Q: The target is ribosomal protein L7Ae/L30e/S12e/Gadd45 from Aminomonas paucivorans: MEGGPKREERILGCLGILRRMGALVPGQDRVERALRSSGKWLVLFAEDTNGAVLRRLGALAARQGATIRPLKGIDRRLLGERLGLRPVQVLALPADEPLAERLSGWCDEGSDVHEQNQGV

The starting nanobody, numbered sequentially along its chain, is: QVQLQESGGGLVQAGGSLRLSCAASGSTSGIRNMGWYRQAPGKEREFVAAIIRGGDTIYADSVKGRFTISRDNAKNTVYLQMNSLKPEDTAVYYCAVLKRVGGVRLYWGQGTQVTVSS

This is the structural model for those sequences.
Amino acid sequence: MEGGPKREERILGCLGILRRMGALVPGQDRVERALRSSGKWLVLFAEDTNGAVLRRLGALAARQGATIRPLKGIDRRLLGERLGLRPVQVLALPADEPLAERLSGWCDEGSDVHEQNQGV
Amino acid sequence: QVQLQESGGGLVQAGGSLRLSCAASGSTSGIRNMGWYRQAPGKEREFVAAIIRGGDTIYADSVKGRFTISRDNAKNTVYLQMNSLKPEDTAVYYCAVLKRVGGVRLYWGQGTQVTVSS
Repeated sequence: MEGGPKREERILGCLGILRRMGALVPGQDRVERALRSSGKWLVLFAEDTNGAVLRRLGALAARQGATIRPLKGIDRRLLGERLGLRPVQVLALPADEPLAERLSGWCDEGSDVHEQNQGV
Repeated sequence: QVQLQESGGGLVQAGGSLRLSCAASGSTSGIRNMGWYRQAPGKEREFVAAIIRGGDTIYADSVKGRFTISRDNAKNTVYLQMNSLKPEDTAVYYCAVLKRVGGVRLYWGQGTQVTVSS
């Protein structure tokens, strides 16, 4: 049995806290601007992120040295609903935020070799 | 550039109280939240509490009911009242602000040591 909804709920709860703190940058245009600015970023993609968006922002994030994590099990509708936003397929936050490291760890749980292994 | 100065750390016996202060100065426009994080020896830095624009507060579960964050807007100062302290609260406590500067950036204080003896 996989880790189930506890992993996704931990991620969503943490994102809710980060949203209330003002630490999330939601949406492809704002994430792109953040990535072009100074600083180190964690970039999160909803499970159903459009392929062209994933390729373009993933490539930019990689060039800028950002950490990239897919939100397996969390689509843009669920993400928007839980964050009080319209459906959103991409988020960014400062990588030095201590909650970012916990998010990355939870995103890595349950991953295996059969997932899409693209560096976007 | 925003600058942060913590004070109020020290040694206290379990069950005791301390009040931490953090004064923000310099370029303070665009602050979205002010808060406290802590780092115990050998552990990663963790969130403790934050006060956001509008006055709402957020607490880590481990400190709810024991710690209170507050803000004096006239002094650009945030306080952390720590009651019912436990040895597990021993850590370096860091003040942090989240500020909008092009993007969103964290700025950190130097830290103040809190030691709770049993």

A: Every structure, gain, loss and neutral effect here is a computational estimate, not a measurement.

Q: The first trial changes the binder's CDR3: Leu98 to Phe, Arg100 to Asn and Gly103 to Ser. Leu98 rests against target Gly22 and Ala23, Arg100 has no lasting contact, and Gly103 grazes target Trp41. Is this variant predicted to bind worse than the start?

A: Yes, much worse. It has no reliable bound structure, so contacts cannot explain the loss. The start remains the working design.

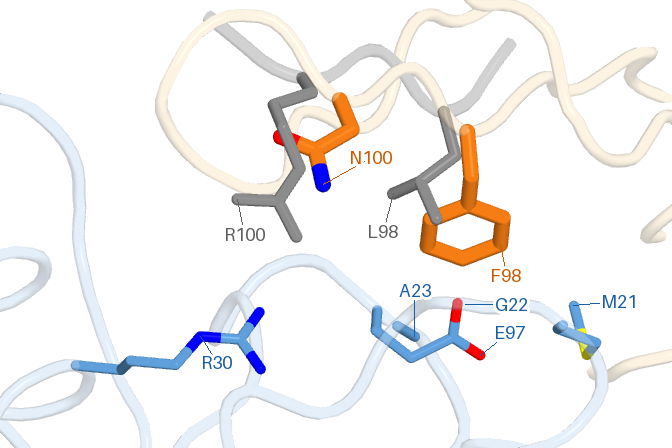
Leu98 to Phe and Arg100 to Asn with target Met21, Gly22, Ala23, Arg30 and Glu97, showing old side chains gray, new ones orange and target residues blue. The close-ups each come from a single predicted structure, whose polar contacts are dashed; the description keeps to bonds found in a majority of the models.

Q: Binder Asn33, in CDR1, hydrogen-bonds to the target's Met21 backbone, and Leu106, in CDR3, lies against target Asp96 and Glu97. Do Asn33 to Ile and Leu106 to Ser improve predicted recognition?

A: No, it worsens sharply, and the binder's placement becomes uncertain. Isoleucine's side chain cannot hydrogen-bond and serine offers little packing surface, so either change could be responsible.

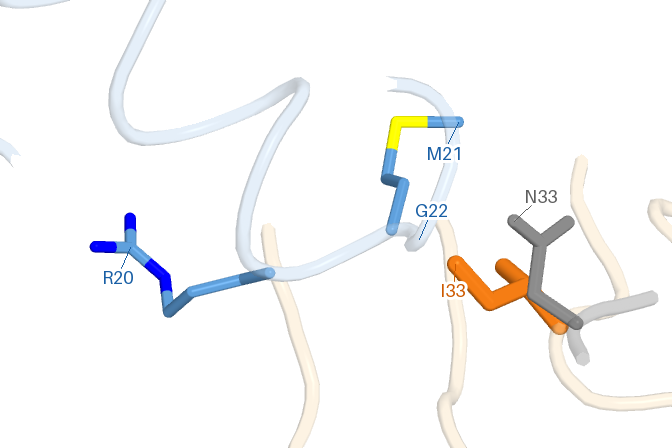
Asn33 to Ile beside target Arg20, Met21 and Gly22.

Q: Would Leu98 to Thr with Gly103 to Ser be worth keeping? The originals meet the target's Gly22–Ala23 loop and, lightly, its Trp41.

A: No, predicted binding falls steeply, with no trustworthy arrangement to inspect. Threonine may cover the loop less well, but both failures at 98 also carry Ser103, which could itself be the problem.

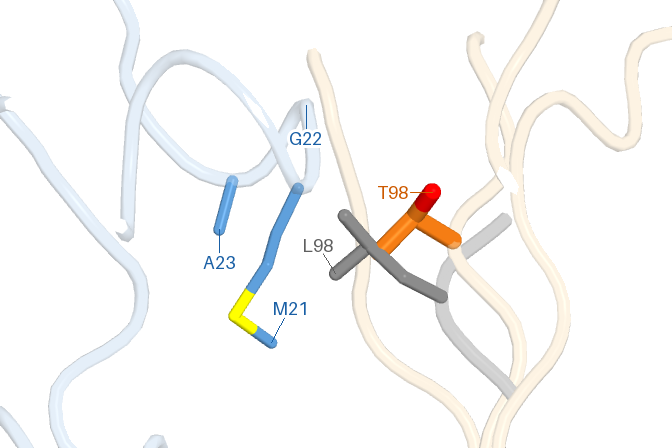
Leu98 to Thr beside target Met21, Gly22 and Ala23.

Q: Binder Val104, in CDR3, sits against target Ala23. Is Val104 to Gly alone expected to bind worse?

A: Yes, it is worse. Glycine only skims target Trp41 and Pro94, and the Ala23 contact goes, although binder Phe47 gains one with target Leu99. With nothing else changed, this suggests that a nonpolar side chain at 104 is useful.

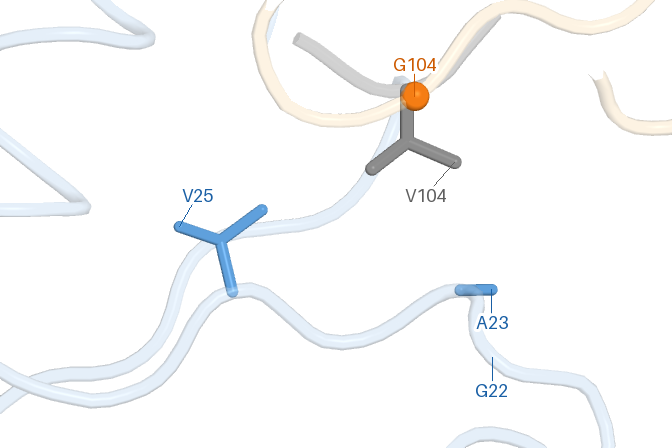
Val104 to Gly near target Gly22, Ala23 and Val25.

Q: In the binder's CDR2, Ile52 brushes target Arg20 and Met21, while Ile58 presses against both. Do Ile52 to Val and Ile58 to Asp, plus Val104 to Thr beside target Ala23, improve modelled recognition?

A: No, it worsens greatly, and no dependable complex emerges. Aspartate might seem a partner for Arg20, but it would also put charge against the greasy Met21. Threonine adds polarity too, so the blame cannot be assigned.

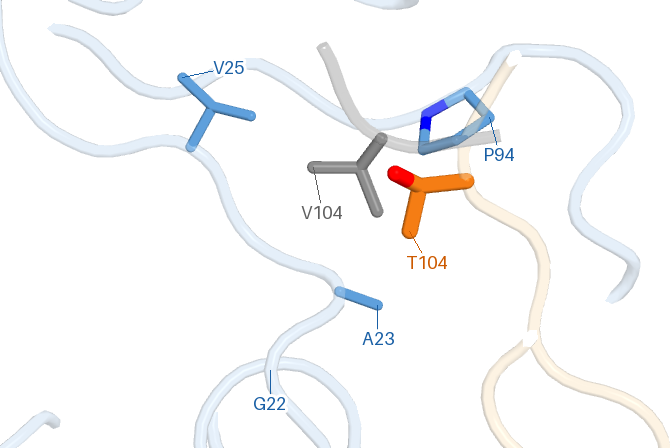
Val104 to Thr near target Gly22, Ala23, Val25 and Pro94.

Q: Would Ile52 to Val, Leu98 to Arg and Leu106 to Ile be worth adopting? The originals respectively brush target Arg20 and Met21, cover Gly22 and Ala23, and meet Asp96 and Glu97.

A: No, predicted binding drops heavily. Val52 keeps its light contacts, Arg98 meets target Met21 and Ala23 and forms a salt bridge with Glu97, and Ile106 shifts to Pro98. Binder Phe47 and Ala50 gain contacts with target Ile17 and Met21. However, binder Tyr37 stops packing against Glu97, and Trp108 loses its hydrogen bond to Asp96. Disturbing the fit along this acidic loop may cost more than the salt bridge returns.

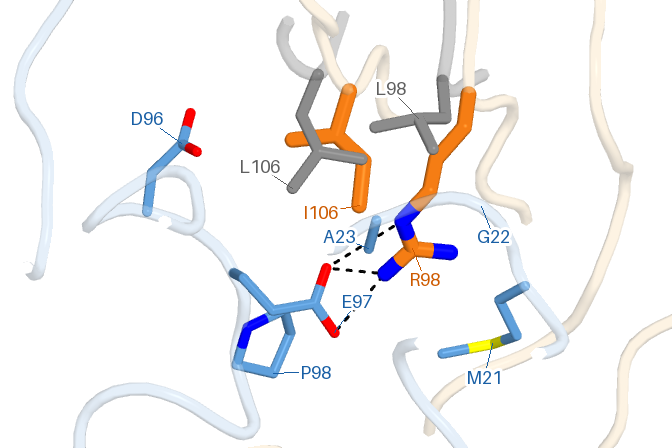
Leu98 to Arg and Leu106 to Ile with target Met21, Ala23, Asp96, Glu97 and Pro98.

Q: Neither binder Thr28, in CDR1, nor Gly102, in CDR3, holds a steady contact. Is the variant with Thr28 to Ile and Gly102 to Asp predicted to bind worse?

A: No, it is better, and becomes the working design. Ile28 stays off the target, while Asp102 settles against target Ser37. That polar neighbour plausibly suits aspartate, and replacing glycine may steady CDR3, though neither change is tested alone.

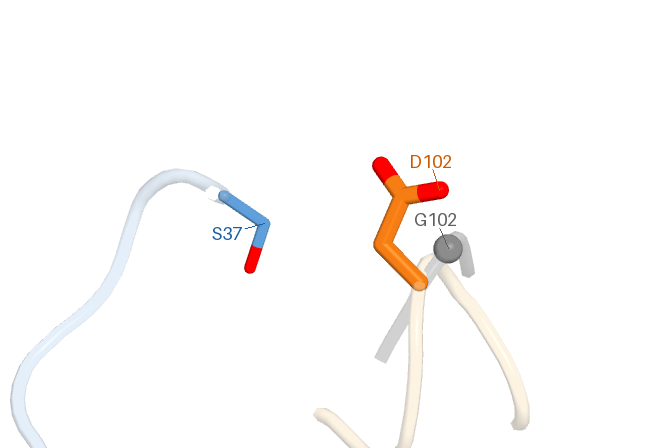
Gly102 to Asp beside target Ser37.

Q: Now binder Asn33 bonds to the target's Met21 backbone, Asp56 in CDR2 forms a salt bridge with Arg20, and Ile58 lies against both. Do Asn33 to Arg, Asp56 to Glu and Ile58 to Val improve predicted recognition?

A: No, it is far poorer. Arg33 keeps the hydrogen bond, rests against Met21 and pairs with target Glu97, and Glu56 retains the salt bridge. But Val58 hardly reaches Arg20 and leaves Met21, binder Thr57 loses its backbone hydrogen bond to Arg20, and binder Tyr37 stops packing against Glu97. Close fit seems to matter more than added charge pairing.

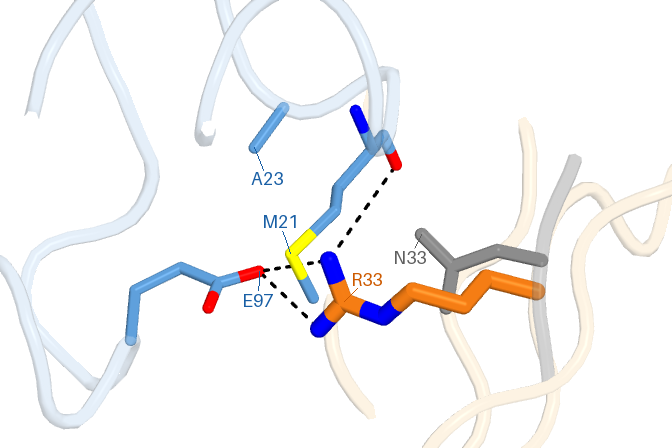
Asn33 to Arg with target Met21, Ala23 and Glu97.

Q: Would Leu98 to Ile, Gly103 to Arg and Leu106 to Phe be worth keeping? The leucines contact target Gly22, Ala23, Asp96 and Glu97, and Gly103 now grazes target Val25.

A: No, expected binding declines severely. Altered shape or added bulk could crowd CDR3, but without a credible bound structure that remains a guess.

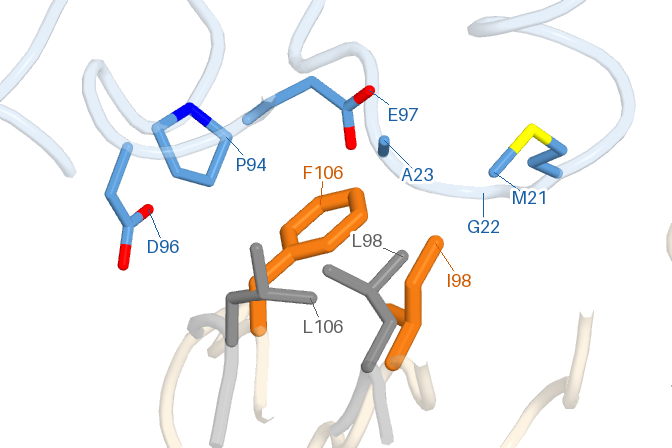
Leu98 to Ile and Leu106 to Phe with target Gly22, Ala23, Pro94, Asp96 and Glu97.

Q: Binder Asp56 pairs with target Arg20, and Leu98 covers target Gly22 and Ala23. Are Asp56 to Gln and Leu98 to Tyr together predicted to weaken binding?

A: Yes, greatly. Tyr98 reaches target Met21, Ala23 and Pro94 and hydrogen-bonds to Glu97. Binder Asn33 gains contacts with target Arg20 and Met21, and Ile58 with Ile17. Yet neutral Gln56 gives up the salt bridge, and binder Thr57 loses its backbone bond to Arg20. The loosened hold on Arg20 may outweigh the additions.

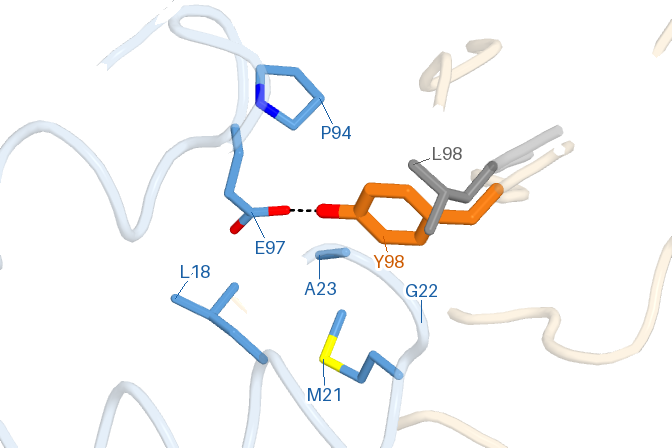
Leu98 to Tyr with target Leu18, Met21, Gly22, Ala23, Pro94 and Glu97.

Q: Binder Arg105, in CDR3, hydrogen-bonds to target Ser38. Does Arg105 to Leu, with Leu98 to Phe at the target's Gly22–Ala23 loop, improve computed recognition?

A: No, it deteriorates sharply, and the binder finds no convincing position. Leucine cannot supply that side-chain hydrogen bond, and phenylalanine may fit poorly, but their effects are not separated.

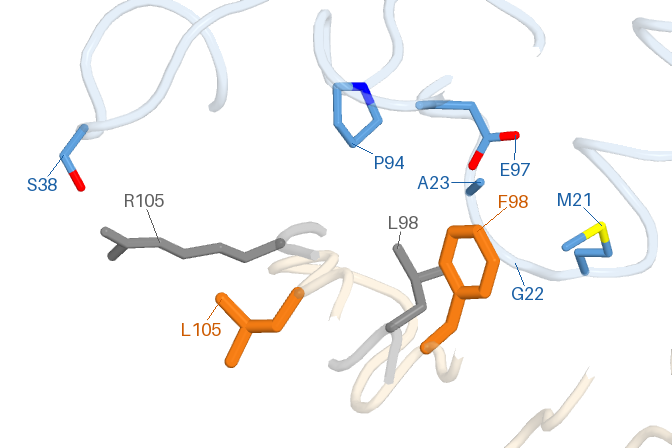
Leu98 to Phe and Arg105 to Leu with target Gly22, Ala23, Ser38, Pro94 and Glu97.

Q: Binder Arg32, in CDR1, hydrogen-bonds to the target's Gly22 backbone, Leu98 meets Gly22 and Ala23, and Asp102 touches Ser37. Would Arg32 to Asn, Leu98 to Gln and Asp102 to Tyr be worth adopting?

A: No, predicted binding is much weaker. The modelled complex is too uncertain to show why, though polar glutamine may be a poor match for Ala23.

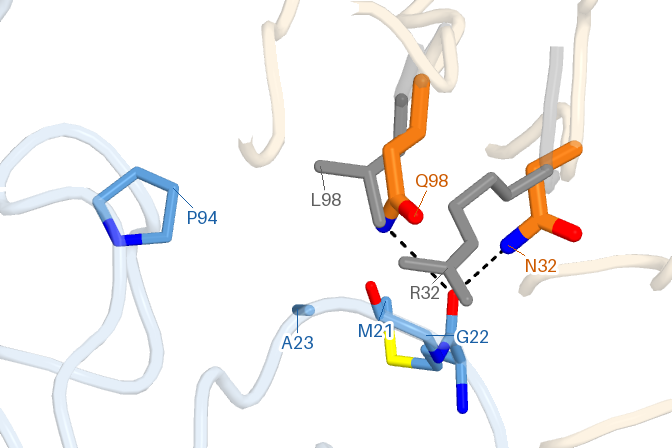
Arg32 to Asn and Leu98 to Gln with target Met21, Gly22, Ala23 and Pro94.

Q: Binder Asp56 and the Thr57 backbone hold target Arg20, while Leu106 meets target Asp96 and Glu97. Is the variant with Asp56 to Gly, Thr57 to Val and Leu106 to Phe expected to bind worse?

A: Yes, by a wide margin. Val57 preserves the backbone bond, and Phe106 keeps leucine's partners while adding target Pro94. Gly56 loses steady contact altogether, making the missing salt bridge a reasonable suspect, though not an isolated one.

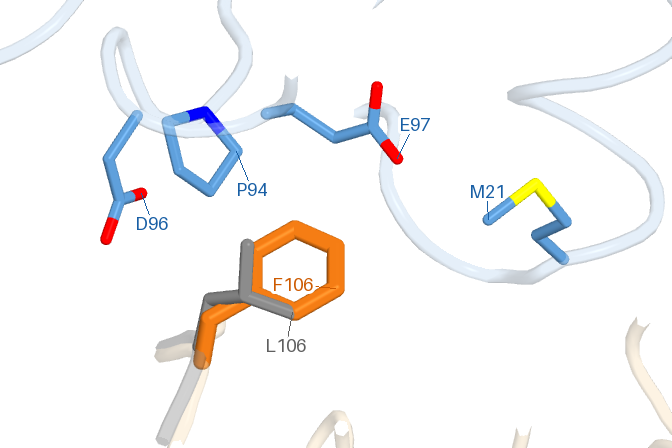
Leu106 to Phe with target Met21, Pro94, Asp96 and Glu97.

Q: In the working design, binder Val104 nestles against target Ala23, Trp41 and Pro94. Does Val104 to Leu improve predicted recognition?

A: Yes, it improves, and Leu104 joins the working design. It keeps the same partners. Binder Asp102 gains a hydrogen bond to the target's Ser38 backbone, while Leu98 leaves Gly22 and Trp108 loses its bond to Asp96. Leucine probably fills this nonpolar patch more fully, consistent with the loss seen for glycine.

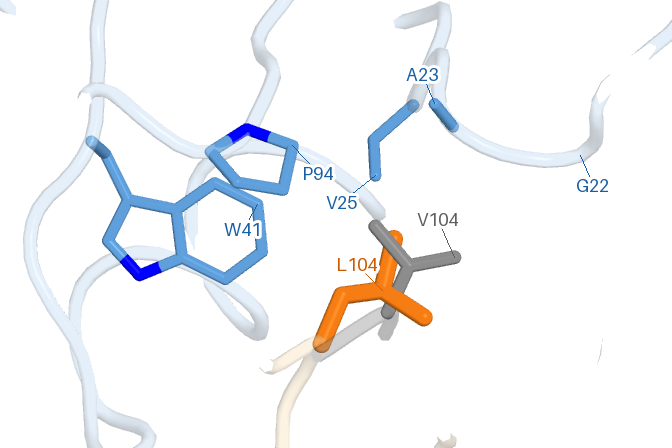
Val104 to Leu with target Ala23, Val25, Trp41 and Pro94.

Q: Would Ile58 to Trp, Gly103 to Thr and Leu106 to Tyr be worth keeping? Ile58 contacts target Arg20 and Met21, Gly103 skims Ser37 and Trp41, and Leu106 meets Asp96 and Glu97.

A: No, computed binding falls a long way, leaving no reliable structure. All the replacements are larger, so crowding is possible.

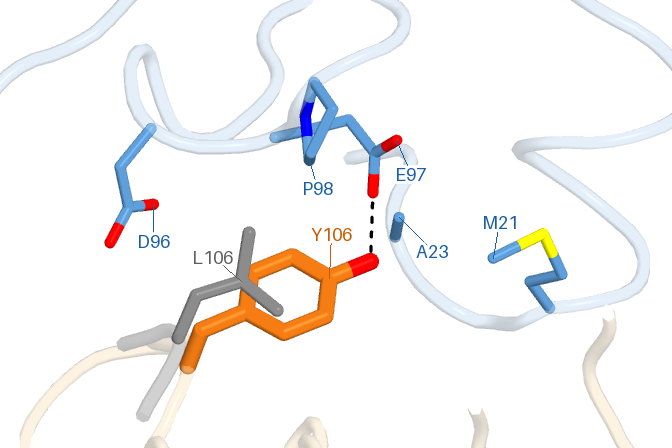
Leu106 to Tyr with target Met21, Ala23, Asp96, Glu97 and Pro98.

Q: Binder Arg32 touches and hydrogen-bonds to target Gly22. In CDR2, Ala50 just reaches target Met21, and Ile52 brushes Arg20 and Met21. Are Arg32 to Ile, Ala50 to Ile and Ile52 to Pro predicted to make binding worse?

A: No, it is better, and all are kept. Ile32 stays against Gly22 without the hydrogen bond, Ile50 lies against Met21, and Pro52 only grazes Arg20. Binder Phe47 gains contact with target Ile17. Fuller nonpolar cover of this helix may explain the gain, but the credit belongs to the set.

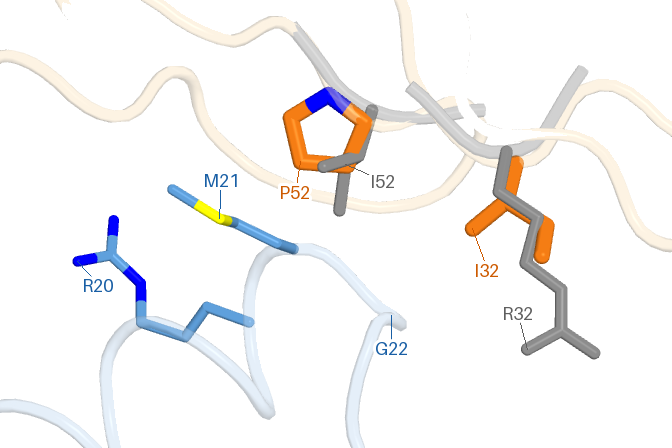
Arg32 to Ile and Ile52 to Pro with target Arg20, Met21 and Gly22.

Q: Which design is best overall?

A: The one carrying Ile28, Ile32, Ile50, Pro52, Asp102 and Leu104. It is predicted to bind far better than the start, with a confidently modelled interface: QVQLQESGGGLVQAGGSLRLSCAASGSISGIINMGWYRQAPGKEREFVAIIPRGGDTIYADSVKGRFTISRDNAKNTVYLQMNSLKPEDTAVYYCAVLKRVDGLRLYWGQGTQVTVSS

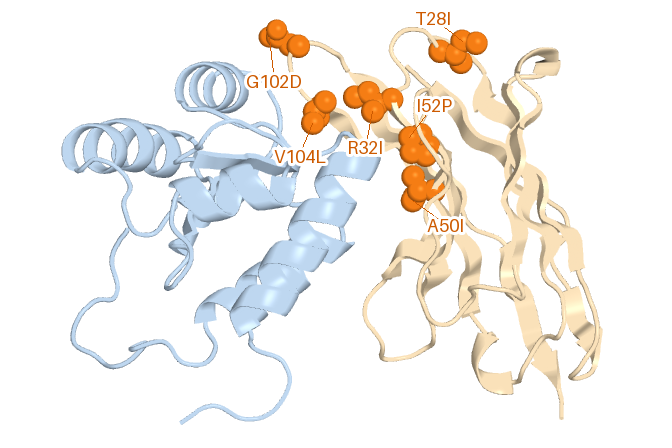
The final complex, with the target pale blue, the binder pale orange and side chains that differ from the start as orange spheres.

Q: What does this target want from a binder?

A: The predictions favor nonpolar side chains at binder 47, 50 and 58 around the target's helical Met21, with Asn33 and the backbone of 57 hydrogen-bonding to Met21 and Arg20. They favor leucine at 104 against target Ala23, Trp41 and Pro94, the best-isolated lesson. Aspartate appears to suit 102 beside target Ser37, and 56 near Arg20.

Framework Tyr37, Arg45 and Trp108, together with Leu106, hold the target's Asp96–Pro98 stretch. The predictions also favor retaining Leu98, Leu106, Ile58 and Gly103: every variant replacing them fares much worse, although always alongside other changes. They argue against stripping the side chain from 104, loosening the hold on target Arg20, or trading existing packing for a salt bridge to target Glu97.